# Shaping a minibinder for Sulfobacillus acylphosphatase

The target is acylphosphatase from Sulfobacillus, a small enzyme that hydrolyses acyl phosphates.

Target sequence: MSIKRYRVTVVGRVQGVGFRQSAWEVAQRYHISGWVRNCSDPSQVQLEIEGEQEQVSSFIEWLQHGPTFARVDHVYHEEMPVQGSSQFEIRR

The site combines a glycine-rich loop, neighbouring loops bearing a phenylalanine and a proline, and several arginines.

Starting minibinder, 92 residues: DEIAEKLKKVFDVEYPLATEKISDYTVYFFSNDEDATLEDPDAYFFYYVVRDGKLIMLTSYKNLKIDELLDAVKKKVEKNKDVYPLEEVFNQ

Here is the predicted structure of the unmutated complex.
């Protein structure tokens, strides 16, 4: 079992669509820790996600679509060192 | 306003700024910035436009004048994009 952490940027119509709350709910399902926030660029949401490799991969797959009202154009991710996060939080 | 509170909850938007009746539409203005005003030319707003039990979403738009807002709404309706029945929105 290997734990991975990623910095993720989601680009599209992704703010004002319930993205952060939906990401939190999906993170609970996949046991993902980290955080999500709206960027100052209104077309972007940023995350850090940490968890078991398969669960993180499933979470990144969900990010390709997002919640019902989102339109995701691009997902960029970059692996980063594990930090041992214990919860997934919405940063405002 | 009941609709405004439901929109705030469903879409995780933080600051209702105004509600305006424009033509046959009710337009709900939200921001992620507590200090944003409708007159700030650099602000980005979430516009939730309601007519005949449908929601037209114009999220992440910069500050629009009324004629620009109505034109944007018309385009979304003509393309049938970002238009949802309100009951489906509130059942999310």
């Amino acid at each position: 079992m290997s734990i991975k952490r990623y910095r993720v940027t989601v680009v599209g119509r992704v703010q004002g669509v319930g993205f952060r709350q939906s990401a939190w709910e999906v993170a609970q399902r996949y046991h993902i820790s980290g955080w999500v926030r709206n960027c100052s660029d209104p077309s972007q949401v940023q995350l850090e996600i940490e968890g078991e490799q398969e669960q993180v991969s499933s979470f990144i797959e969900w990010l390709q679509h997002g919640p019902t009202f989102a339109r995701v154009d691009h997902v960029y991710h970059e692996e980063m060192p594990v930090q041992g996060s214990s919860q997934f939080e919405i940063r405002r | 306003d009941e609709i405004a509170e439901k929109l705030k909850k469903v879409f995780d938007v933080e600051y209702p700024l105004a509600t305006e009746k424009i033509s046959d539409y009710t337009v709900y203005f939200f921001s992620n910035d507590e200090d944003a005003t409708l007159e700030d030319p650099d602000a980005y707003f979430f516009y939730y436009v309601v007519r005949d039990g449908k929601l037209i979403m114009l999220t992440s738009y910069k500050n629009l004048k009324i004629d620009e807002l109505l034109d944007a709404v018309k385009k979304k309706v003509e393309k049938n994009k970002d238009v949802y029945p309100l009951e489906e929105v509130f059942n999310q």

Nothing here is measured; all structures and effects on binding are computed predictions. Each trial modifies the working design, the best binder so far, and is compared with it. Residues belong to the binder unless identified as the target's.

## Trial 1

Problem: Determine whether binding rises after M to L at position 57, T to N at 59 and S to Y at 60.

Solution: Yes, predicted binding rises, and all three substitutions are kept. L57 retains methionine's contact with target F69 and also reaches target R13. N59 trades contact with target G16 for contact with target R13 and a hydrogen bond to the target's Q15 backbone. Y60 rests against target P42 but lacks serine's hydrogen bond. The gains seem to outweigh the losses, though no substitution can be credited alone.

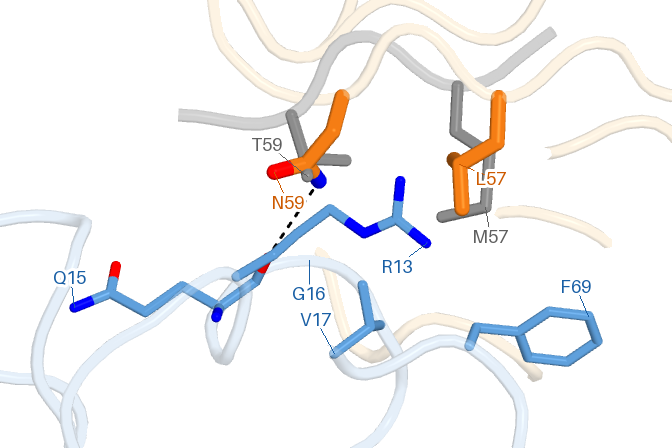
T to N at position 59 and M to L at 57, old side chains gray and new orange, with target R13, Q15, G16 and F69 in blue. Each close-up shows one of several predicted models, with close polar atoms joined by dashes; the text goes by what most predictions agree on, which may be fewer bonds.

## Trial 2

Problem: Consider N to D at position 32. Does it raise, lower or preserve binding?

Solution: It raises predicted binding and is carried forward. This loop asparagine only grazes target Q15 and N38, whereas aspartate hydrogen-bonds to target N38. Its negative charge probably also suits the arginine-rich site.

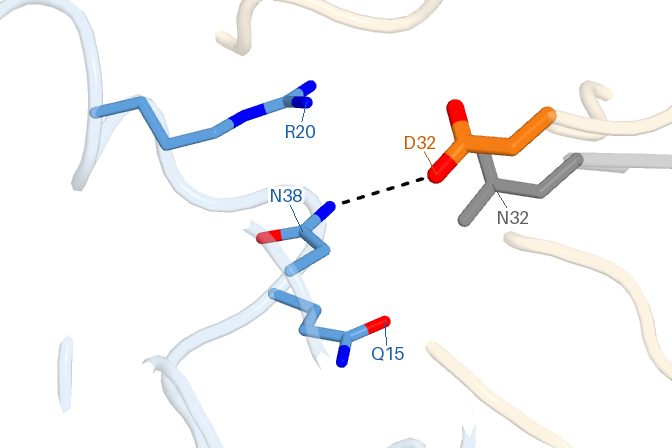
N to D at position 32, with target Q15, R20 and N38.

## Trial 3

Problem: Would F to L at position 11 make the binder better?

Solution: Probably not; predicted binding looks about the same, so F11 stays. In the first helix, leucine retains contact with target V17 and F69 and the backbone hydrogen bond to target G18. A new backbone bond to target V17 may offset lost contact with target G16.

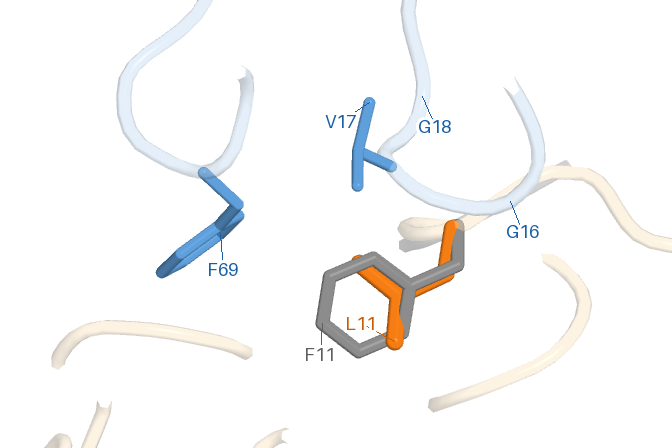
F to L at position 11, with target G16, V17, G18 and F69.

## Trial 4

Problem: Does binding survive F to I at position 11, D to N at 32 and Y to R at 48 intact?

Solution: No, it is predicted to weaken sharply. The variant cannot be placed reliably, so its contacts are unknown. Plausible causes include disturbing F11's hydrophobic fit, D32's bond to target N38 and Y48's bond to the target's G16 backbone.

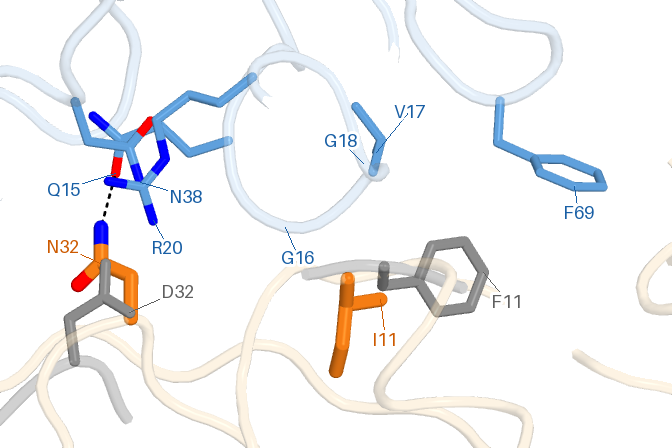
F to I at position 11 and D to N at 32, with target G16, R20, N38 and F69.

## Trial 5

Problem: Is Y to V at position 48 an upgrade over the working design?

Solution: No, it is a large predicted downgrade. Valine on the third strand cannot replace tyrosine's hydrogen bond to the target's G16 backbone. The binder shifts, losing D12's backbone hydrogen bond to target R20 and E14's salt bridge with target R92. Y48 appears to position the wider interface.

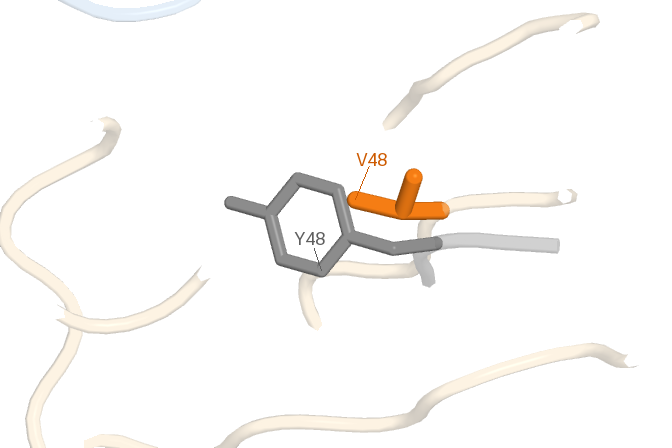
Y to V at position 48, with the old binder laid onto the new pose.

## Trial 6

Problem: Determine whether binding rises after D to Q at position 82.

Solution: No, predicted binding falls. The loop aspartate forms salt bridges with target R13 and R71; neutral glutamine only hydrogen-bonds to target R13. The binder also moves, and Y60 leaves target P42. Polarity without charge seems insufficient here.

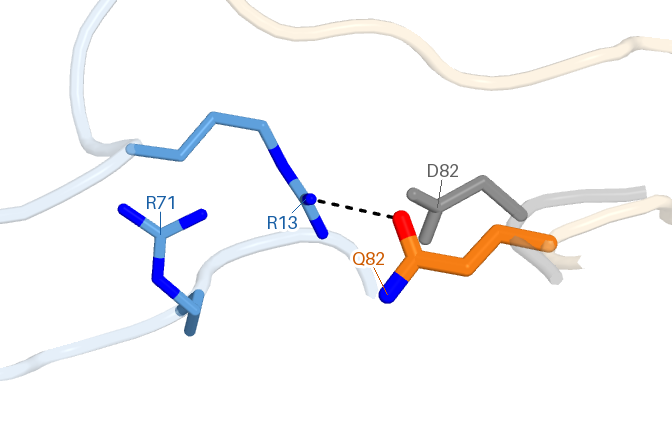
D to Q at position 82, with target R13 and R71.

## Trial 7

Problem: Consider E to F at position 88. Does it raise, lower or preserve binding?

Solution: It raises modelled binding and joins the working design. Glutamate in the third helix has no lasting target contact, while phenylalanine lies against target T68 and F69. L57 also regains contact with target F69. The ring probably extends the hydrophobic cluster around that residue.

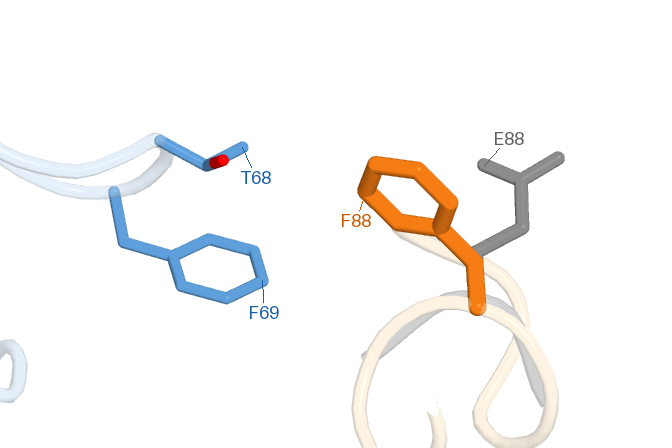
E to F at position 88, with target T68 and F69.

## Trial 8

Problem: Would V to P at position 10, D to S at 12 and F to Q at 88 make the binder better?

Solution: Probably not; the prediction is far worse, with no dependable placement. Proline may distort the first helix where V10 skims target G18. Serine lacks the charge that pairs D12 with target R20 and R92, and glutamine lacks F88's ring. Any could contribute.

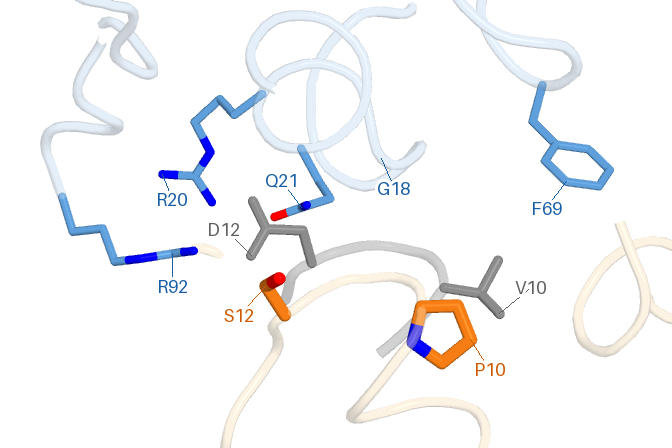
D to S at position 12 and V to P at 10, overlaid on the earlier pose, with target G18, R20 and R92.

## Trial 9

Problem: Does binding survive E to D at position 14, F to D at 46 and N to G at 59 intact?

Solution: No, predicted binding weakens greatly, and the binder's position becomes uncertain. Beforehand, E14 pairs with target R92, F46 covers target Q15 and G16, and N59 touches target R13. A shorter acid, a charge replacing a ring and a flexible glycine in a strand might each be costly.

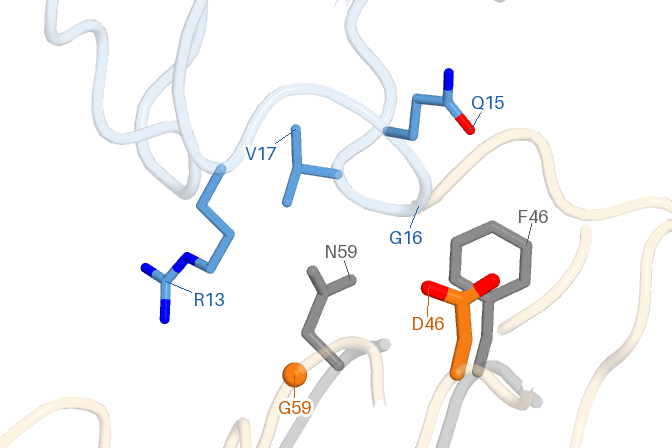
F to D at position 46 and N to G at 59, with target R13, Q15 and G16.

## Trial 10

Problem: Is P to G at position 16 an upgrade over the working design?

Solution: No, it is predicted to be a sideways move, and proline stays. Neither residue steadily contacts the target from this first-strand position, which may explain the tolerance.

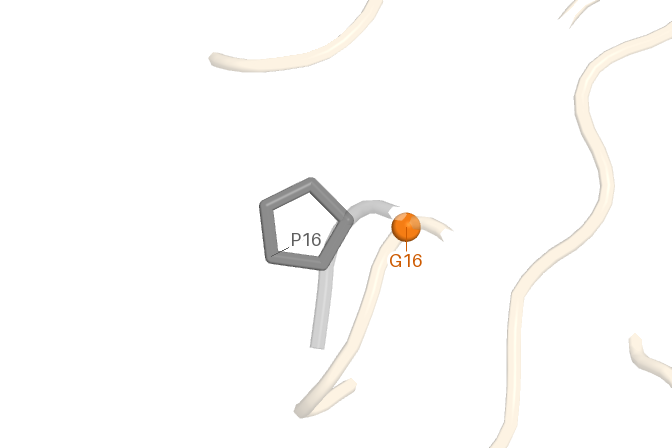
P to G at position 16.

## Trial 11

Problem: Determine whether binding rises after V to A at position 27, F to V at 29 and E to D at 39.

Solution: Yes, computed binding rises, and all three are kept. Positions 27 and 29 in the second strand and 39 in a loop have no persistent target contact before or after, while V13 loses contact with target G16. The contacts do not explain this gain.

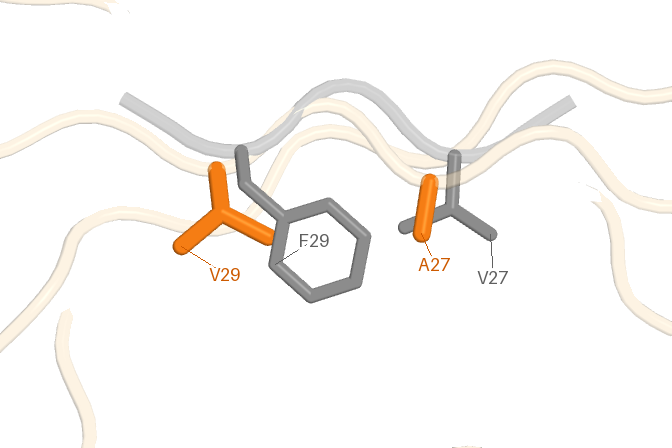
V to A at position 27 and F to V at 29.

## Trial 12

Problem: Consider D to Y at position 12. Does it raise, lower or preserve binding?

Solution: It lowers predicted binding severely. Tyrosine leans on target Q21, giving up this loop position's salt bridges with target R20 and R92 and its backbone hydrogen bond to target R20. Aromatic contact apparently cannot replace that network.

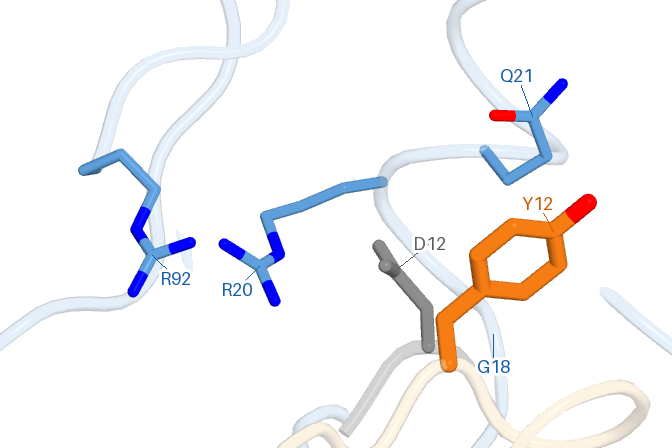
D to Y at position 12, with target R20, Q21 and R92.

## Trial 13

Problem: Would E to D at position 14, F to Y at 46 and D to E at 82 make the binder better?

Solution: Probably not; it is modelled as much worse, without a trustworthy arrangement. Charges are preserved, but the acids' altered lengths could spoil pairing with target R92, R13 and R71, and the added hydroxyl could crowd target Q15 and G16. The effects cannot be separated.

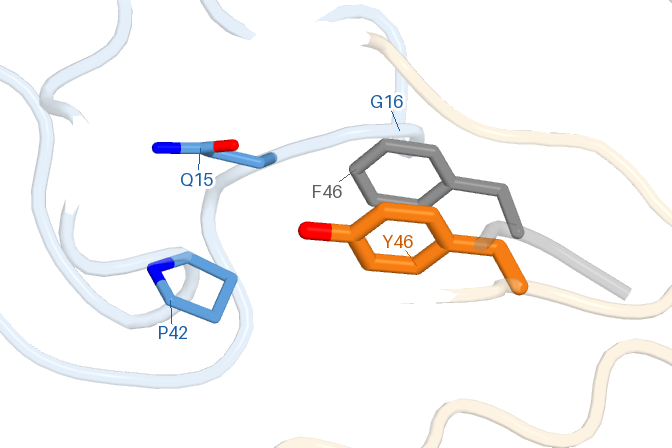
F to Y at position 46, overlaid on the earlier pose, with target Q15, G16 and P42.

## Trial 14

Problem: Does binding survive D to E at position 32, Y to F at 48 and N to G at 59 intact?

Solution: No, it is expected to weaken drastically. E32 preserves the bond to target N38 and the salt bridge that D32 now makes with target R20. F48, lacking the hydroxyl, merely brushes target G16, and G59 loses target R13 and Q15. Lost hydrogen bonds to the target's backbone are a likely cause, consistent with trial 5.

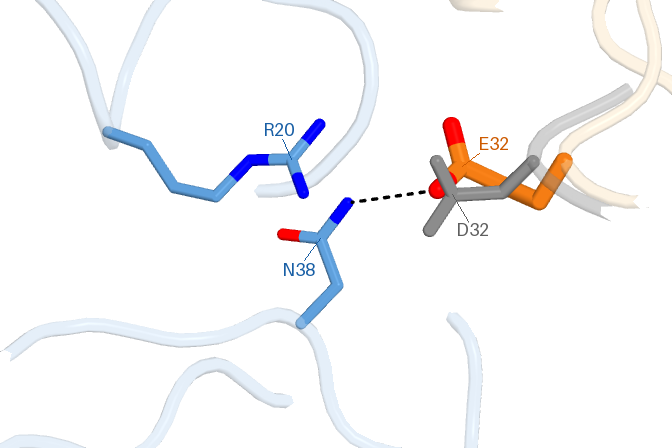
D to E at position 32, with target R20 and N38.

## Trial 15

Problem: Is combining D to Q at position 12, Y to I at 60 and Y to I at 84 an upgrade?

Solution: No, it is a steep predicted downgrade, and the binder shifts. Q12 only skims target R20, without aspartate's salt bridges. On the fourth and fifth strands, I60 loses target P42 and S43, and I84 loses target F69. Lost charge and lost aromatic surface may both matter.

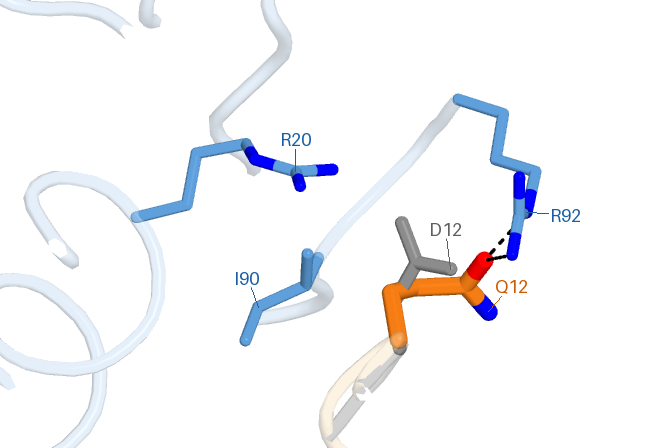
D to Q at position 12, the old binder laid onto the new pose, with target R20, I90 and R92.

## Trial 16

Problem: Determine whether binding rises after F to I at position 11, D to Y at 32 and K to Y at 76.

Solution: No, predicted binding falls a long way. I11 retains only target G16 among F11's partners. Y32 exchanges target R20 and N38 for a hydrogen bond to the target's S40 backbone. Replacing K76 in the second helix removes a positive charge near target R13, but any relief seems outweighed.

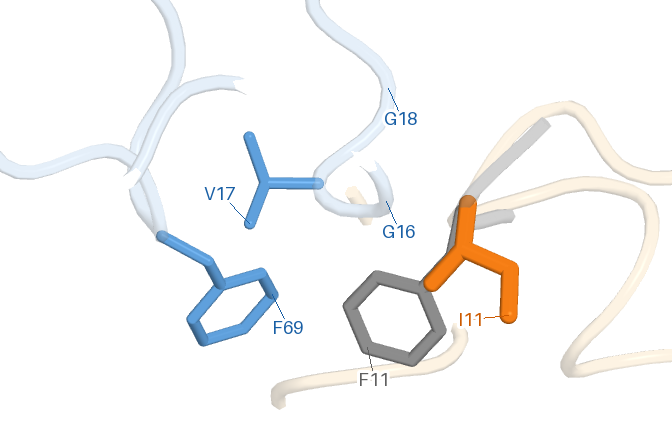
F to I at position 11, with target G16, V17, G18 and F69.

## What this target wants

The best design carries the substitutions from trials 1, 2, 7 and 11. It is predicted to bind far better than the start, with a confidently modelled interface.

Final sequence: DEIAEKLKKVFDVEYPLATEKISDYTAYVFSDDEDATLDDPDAYFFYYVVRDGKLILLNYYKNLKIDELLDAVKKKVEKNKDVYPLEFVFNQ

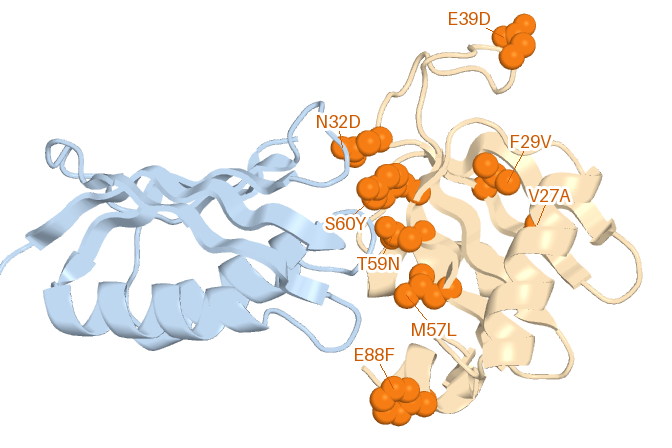
The whole final complex, target pale blue and binder pale orange, with side chains that differ from the start as orange spheres.

The predictions favor acids facing the target's arginines: D12 toward target R20 and R92, E14 toward target R92, D32 toward target R20 and nearby N38, and D82 toward target R13 and R71. Along the target's Q15 to G18 loop, they favor phenylalanine or leucine at 11, the F46 ring, and Y48 and N59 as hydrogen-bond partners for the backbone. Hydrophobic L57, Y84, F88 and V89 gather around target F69, while Y60 covers target P42 and S43.

Single substitutions give the firmest support for D12, D32, Y48, D82 and F88. The predictions argue against neutralizing 12 or 82, or putting a small hydrophobic residue at 48. Isoleucine at 11, aspartate at 14 and glycine at 59 also look worth avoiding, although each appears only alongside other substitutions.